# Fitting a nanobody to the strands of a chagasin domain

A surface built mostly of β-strands poses a mixed chemical problem. Charged, polar and oily side chains lie close together, and a binder must cover the oily ones while repaying the polar ones for the water it displaces. The target here was such a surface on a proteinase inhibitor I42 chagasin domain-containing protein from unclassified Spirochaetota, possibly a single domain of that protein.

Target sequence: MEKTDAIQLKGMTNVTAAIGDEFVYSGVVHGSVGFTMSYQFDGDPAIEMTGETLEYFHPEKMKAGMKGADEATLTWKFKAVAAGKVTVHFIKEYRFKEESRETIKIIVK

Starting nanobody: DVQLVESGGGLVQAGGSLRVSCAASGRTYSIAYTGWFRQAPGKEREFVAAITLILGSTYYADSVKGRFTISRDSAKNTVYLQMNSLKPEDTAVYYCAASDRYSLFGYRNERFYDYWGQGTQVTVSS

All structures and binding effects described here were inferred by computation, and none was observed experimentally. Residues are numbered sequentially along each chain, without an antibody numbering scheme, and CDR1, CDR2 and CDR3 are the nanobody's binding loops. Each round altered the current lead, the best design up to that point.

## Round 1. Positions 57, 100 and 107

Changing S to D at position 57 in CDR2, with D to T at position 100 and Y to L at position 107 in CDR3, gave a predicted gain and a new lead. Binder T100 kept aspartate's hydrogen bond to target Q40, now without a charge. Positions 57 and 107 made no stable contact before or after. Binder R101 gained packing against target I91, while binder Y29 left target F41. No single change could be credited.

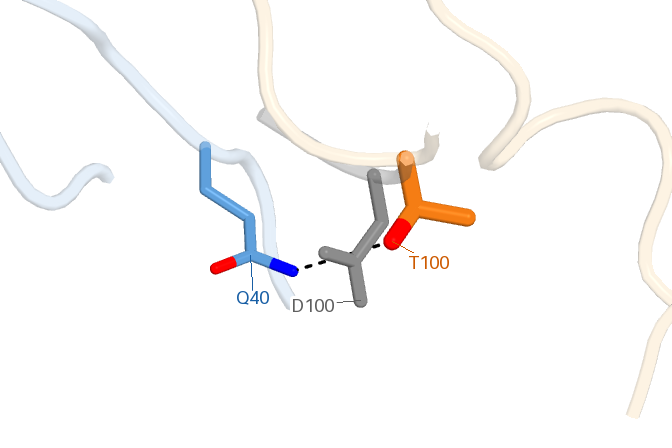
D to T at position 100 beside target Q40, with the old side chain gray, the new one orange and target residues blue, as in all close-ups. Each close-up shows one of several predicted models, with close polar atoms joined by dashes; the text follows the consensus of the predictions, so the two can differ.

## Round 2. Positions 100, 102 and 104

Three CDR3 changes, T to N at position 100, Y to A at position 102 and L to Y at position 104, were predicted to destabilize the complex greatly. No reliable binding arrangement emerged. In the lead, binder Y102 paired its backbone with target Y39, lay against Y39, M49, E52 and W76, and hydrogen-bonded to E52. Alanine could not fill that space, although the other changes may also have contributed.

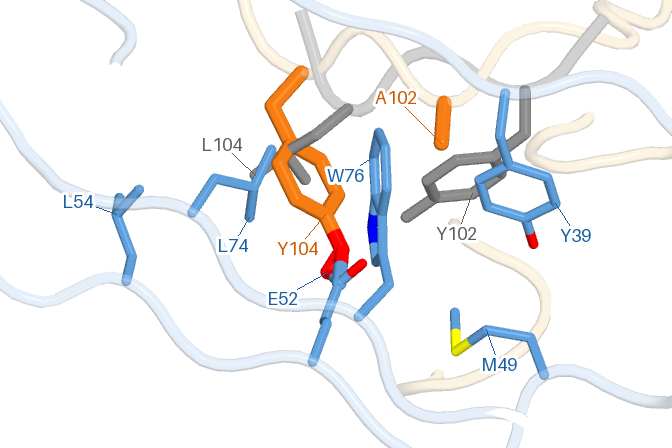
Y to A at position 102 and L to Y at position 104, with target Y39, M49, E52, L54 and W76.

## Round 3. Positions 102 and 104

Y to N at position 102 with L to V at position 104 produced a large predicted loss. The nanobody could not be placed with confidence. Asparagine offered hydrogen bonding without tyrosine's broad ring, and valine shortened a side chain that had rested on target E52 and L54. Either could have mattered.

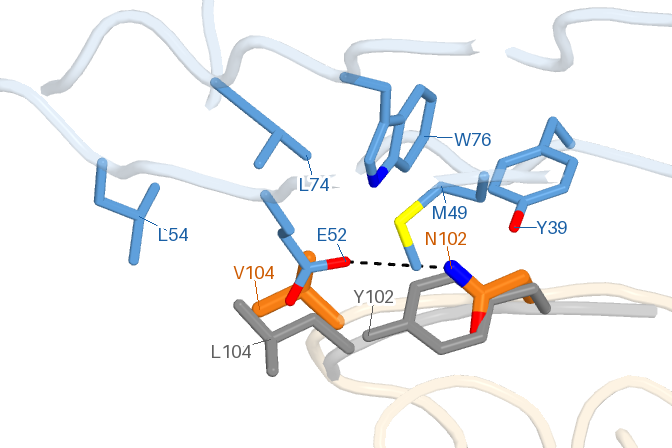
Y to N at position 102 and L to V at position 104, with target Y39, M49, E52, L54 and W76.

## Round 4. Position 111

R to K at position 111 in CDR3 was computed to be neutral, and the lead stood. Arginine had only grazed target F96, and lysine kept the charge with no lasting contact. Little seemed to depend on that touch.

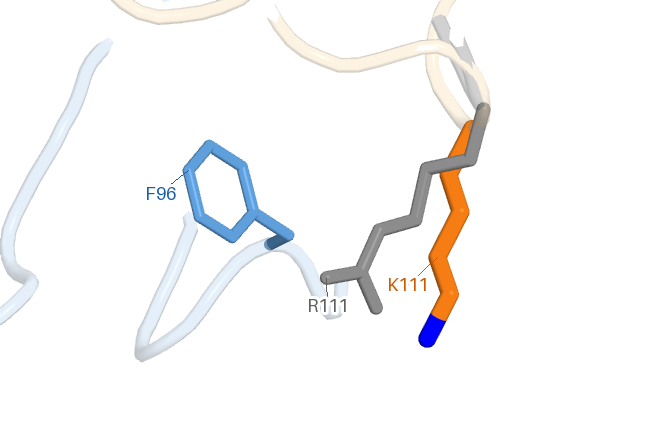
R to K at position 111 near target F96.

## Round 5. Positions 102, 103 and 109

Y to N at position 102, S to H at position 103 and N to G at position 109 were together computed to be strongly unfavorable. The modelled placement was again uncertain. Besides removing the tyrosine ring, these CDR3 changes put a bulky group where serine had sat against target S38 and deleted a side chain that brushed target F96. Their effects could not be separated.

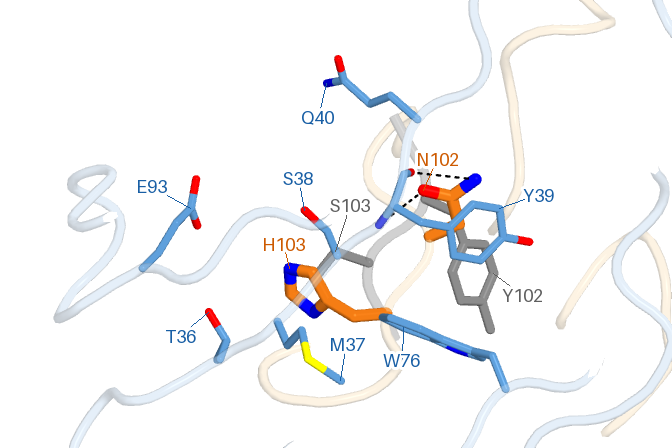
Y to N at position 102 and S to H at position 103, with target S38, Y39, W76 and E93.

## Round 6. Position 29

Y to V at position 29 in CDR1 brought no appreciable predicted change and was not kept. Tyrosine had packed against target D44 and P45 and hydrogen-bonded to the backbone of I47. Valine held none of these contacts, suggesting that they had contributed little.

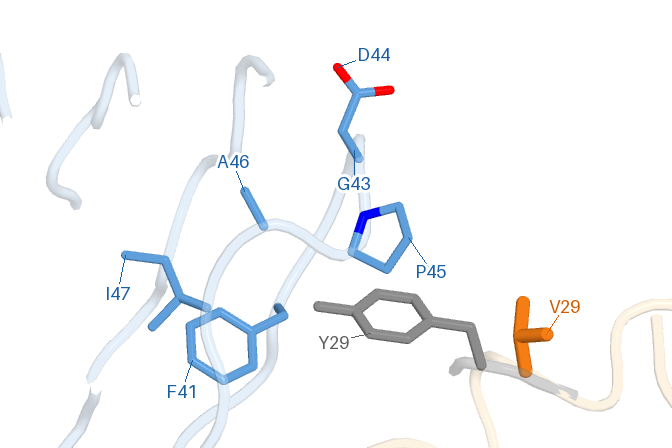
Y to V at position 29 near target D44, P45 and I47.

## Round 7. Position 102

On its own, Y to L at position 102 was predicted to destabilize the complex severely. No dependable binding geometry remained. Leucine was hydrophobic, but had neither a flat ring to lay against target Y39, M49 and W76 nor a hydroxyl for target E52. This round isolated binder Y102 as an anchor, without showing whether ring or hydroxyl mattered more.

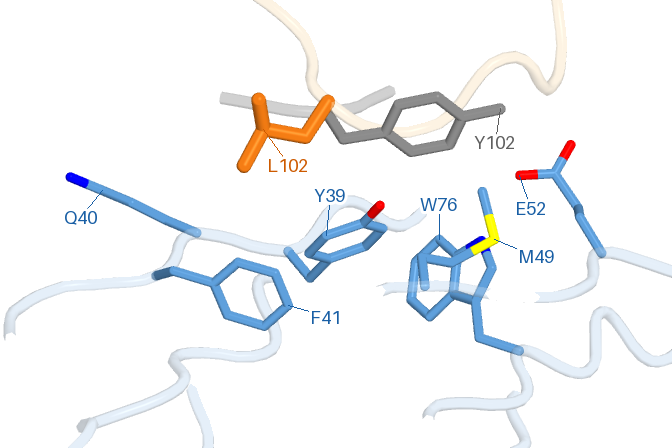
Y to L at position 102 among target Y39, M49, E52 and W76.

## Round 8. Positions 29, 102 and 103

A large predicted loss followed Y to V at position 29, Y to A at position 102 and S to R at position 103. The complex had no trustworthy structure. Since the first change had been tolerated alone, suspicion fell on the missing anchor and on the long arginine introduced beside target S38.

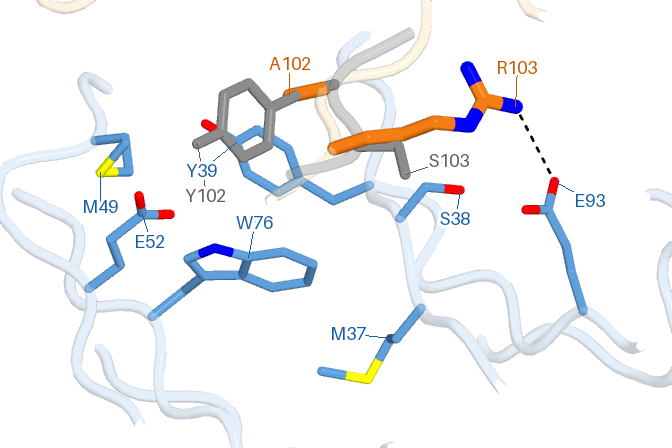
Y to A at position 102 and S to R at position 103, with target S38, Y39, W76 and E93.

## Round 9. Position 54

I to P at position 54 in CDR2 was computed to be favorable and entered the lead. Isoleucine had only skimmed target E48 and M49, whereas proline settled against M49. Its ring restricts the backbone and may have steadied the loop there. In CDR1, binder R27 also formed a salt bridge with target D42.

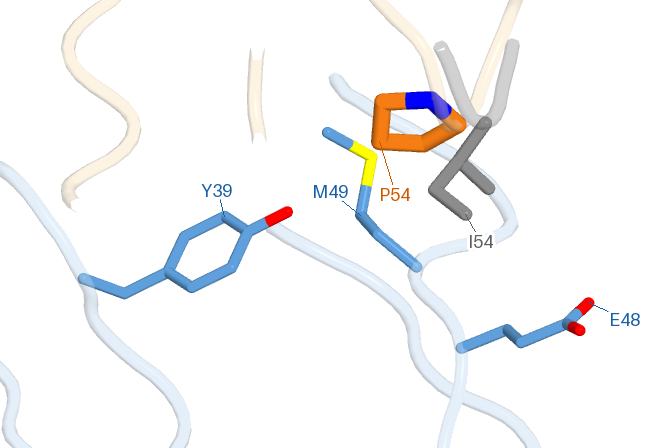
I to P at position 54 near target Y39, E48 and M49.

## Round 10. Position 27

R to F at position 27 in CDR1 gave a predicted loss and was dropped. The salt bridge with target D42 disappeared, and the uncharged ring found no partner. Binder Y29 shifted from target D44 and P45 to D42, and binder P54 lost target M49. The cost may therefore have included rearrangement as well as the missing charge.

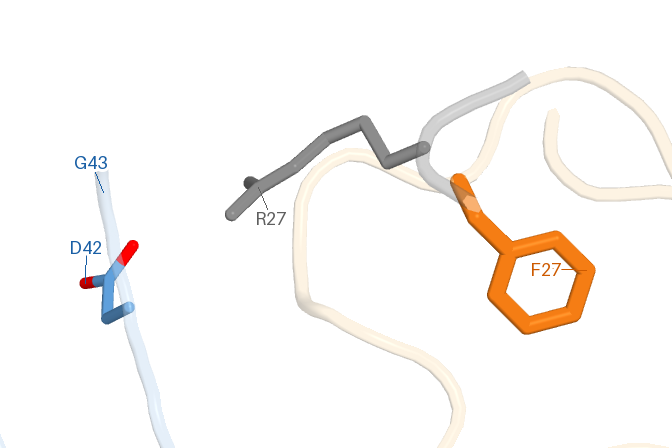
R to F at position 27 near target D42 and G43.

## Round 11. Position 112

F to W at position 112 in CDR3 left predicted stability about level, so phenylalanine stayed. The larger ring kept the contact with target F96 and reached E93, while binder R101 gained a hydrogen bond to target S38 and a salt bridge with E93. These added contacts brought no evident benefit.

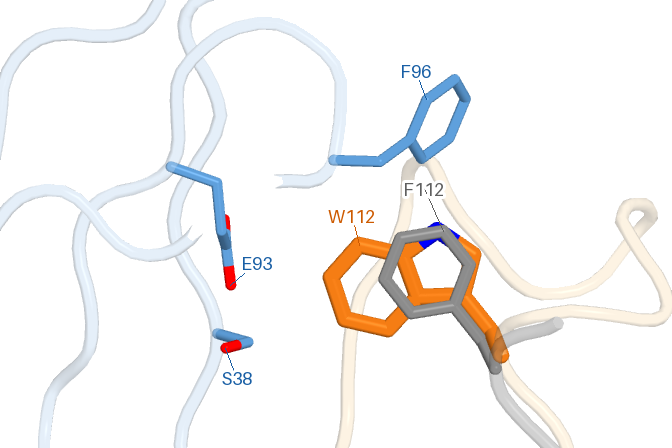
F to W at position 112 with target S38, E93 and F96.

## Round 12. Position 29

Y to T at position 29 was computed to be neutral and was not adopted. Tyrosine now lay along target G43, D44 and P45, hydrogen-bonding to the G43 backbone, whereas threonine merely grazed P45. Like valine, it suggested that the ring was dispensable.

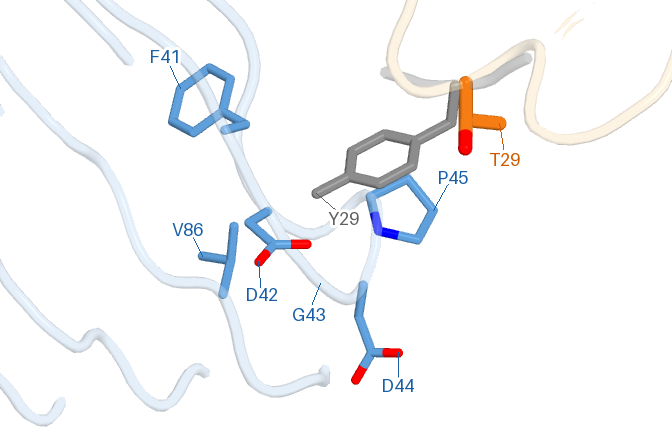
Y to T at position 29 near target G43, D44 and P45.

## Round 13. Positions 32 and 104

A to E at position 32 in CDR1 and L to I at position 104 in CDR3 were predicted to stabilize the complex, and both were carried forward. Where alanine had made no steady contact, glutamate packed against target Y39 and hydrogen-bonded to it, plausibly through the phenolic hydroxyl. Isoleucine kept target E52 but lost L54.

Elsewhere, binder L55 reached target G51, binder R101 hydrogen-bonded to target S38, and binder Y29 left target D44. Binder D57 came near the like-charged target E52. The glutamate contact was an attractive explanation, but neither change was tested alone.

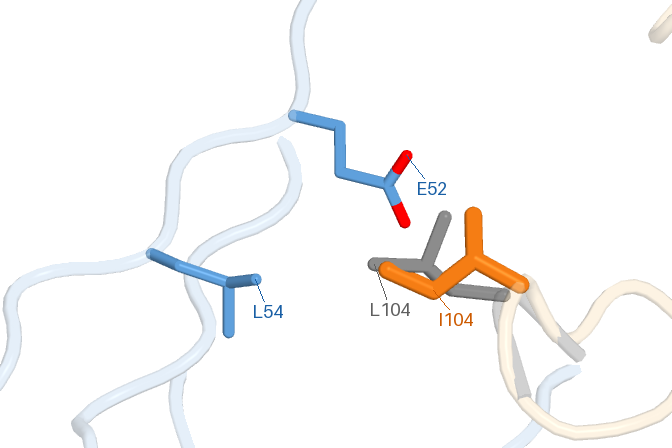
L to I at position 104 beside target E52 and L54.

## Round 14. Position 106

G to L at position 106 in CDR3 yielded a predicted gain and joined the lead. Glycine had scarcely reached target F96, while leucine packed against its ring. Covering this oily loop residue probably supplied the benefit.

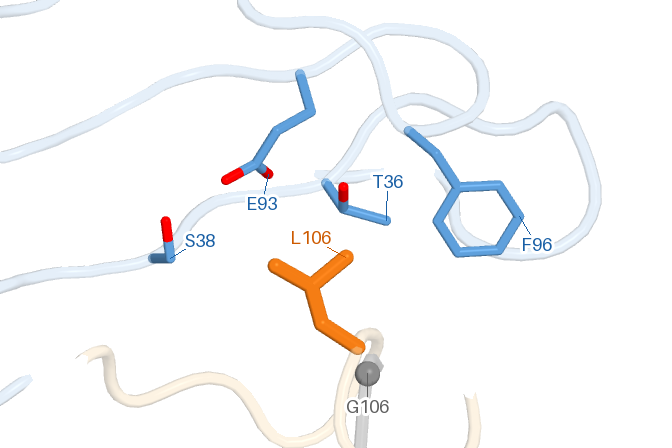
G to L at position 106 with target T36, S38, E93 and F96.

## Round 15. Position 103

S to R at position 103 was computed to be strongly unfavorable. Arginine kept the contact with target S38 and even formed a salt bridge with E93. However, binder R101 now lay near the target's own R101, and binder F105 lost target G31 while gaining L54. Crowding and charge repulsion plausibly outweighed the new ion pair.

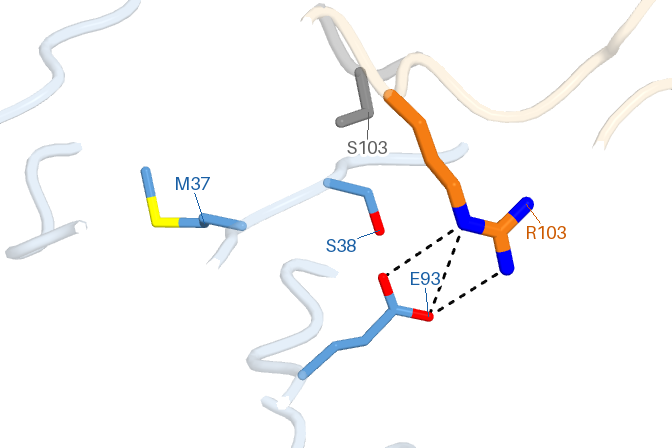
S to R at position 103 with target M37, S38 and E93.

## Round 16. Positions 101 and 102

R to G at position 101 with Y to M at position 102 was predicted to destabilize the complex greatly. No convincing placement was found. Glycine removed a side chain that had spanned target S38, Q40 and I91 and paired with E93. Methionine, like leucine, lacked the anchor's ring and hydroxyl, so the arginine's own share remained unknown.

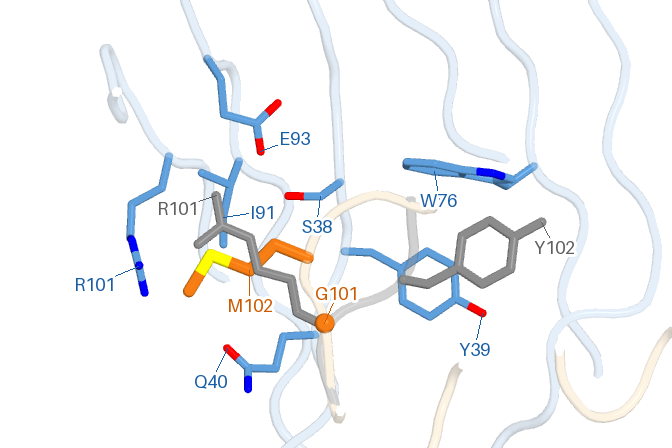
R to G at position 101 and Y to M at position 102, overlaid on the earlier design's pose with target S38, Y39, Q40, W76, I91 and E93.

## Round 17. Position 107

L to F at position 107 brought a predicted loss, and leucine was retained. Neither residue held a steady target contact, so the effect was probably indirect, through the shape of CDR3. Binder R101 lost its packing on target S38 and I91, binder I104 moved from target E52 to L54, and binder N109 gained target F96.

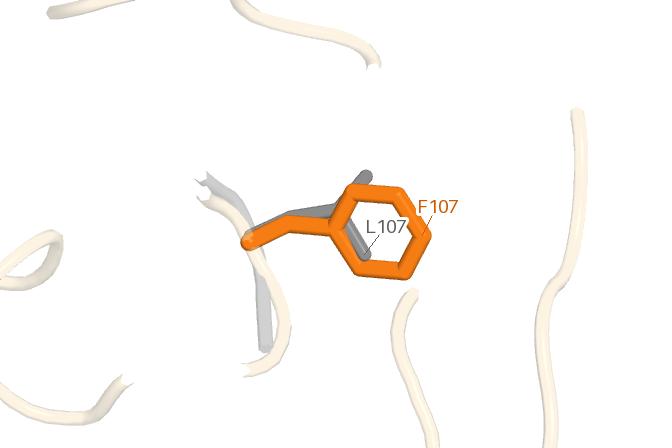
L to F at position 107, with no target residue close enough to be drawn.

## The resulting design

The best design was the lead from round 14, which combined the changes of rounds 1, 9, 13 and 14. It had a confidently modelled interface and a large predicted gain over the start.

Final nanobody: DVQLVESGGGLVQAGGSLRVSCAASGRTYSIEYTGWFRQAPGKEREFVAAITLPLGDTYYADSVKGRFTISRDSAKNTVYLQMNSLKPEDTAVYYCAASTRYSIFLLRNERFYDYWGQGTQVTVSS

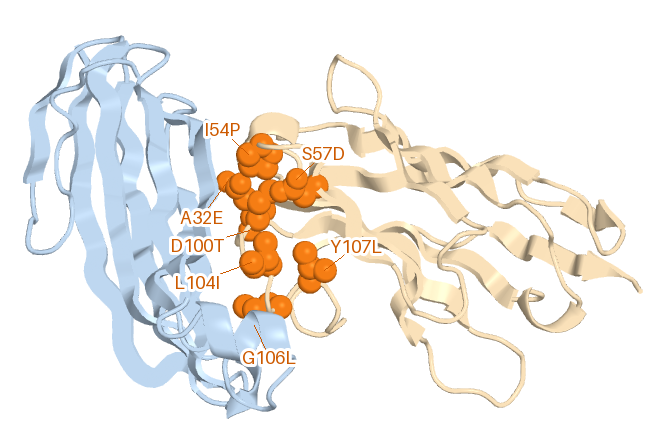
The whole final complex, with the target pale blue, the binder pale orange and side chains that differ from the start as orange spheres.

## What this target asks of a binder

Above all, the predictions favored tyrosine at binder position 102, paired by its backbone with target Y39, packed among Y39, M49 and W76, and hydrogen-bonded to E52. Beside it they favored small S103 against target S38 and a medium-sized aliphatic residue at 106 against target F96. Binder R101 reached target E93, and F105 covered target V29, G31 and T36, although neither was varied alone.

Beyond CDR3, the predictions favored binder P54 against target M49. They also preferred R to F at binder position 27, though its salt bridge was absent from the final model. Binder E32, D57, T100 and I104 were supported only in combination, while positions 29, 111 and 112 tolerated the substitutions tried.

The predictions argued against replacing binder Y102, putting arginine at 103 or putting phenylalanine at 107. They favored additions that preserved the fit of CDR3, since an extra contact, even a salt bridge, did not by itself assure a predicted gain.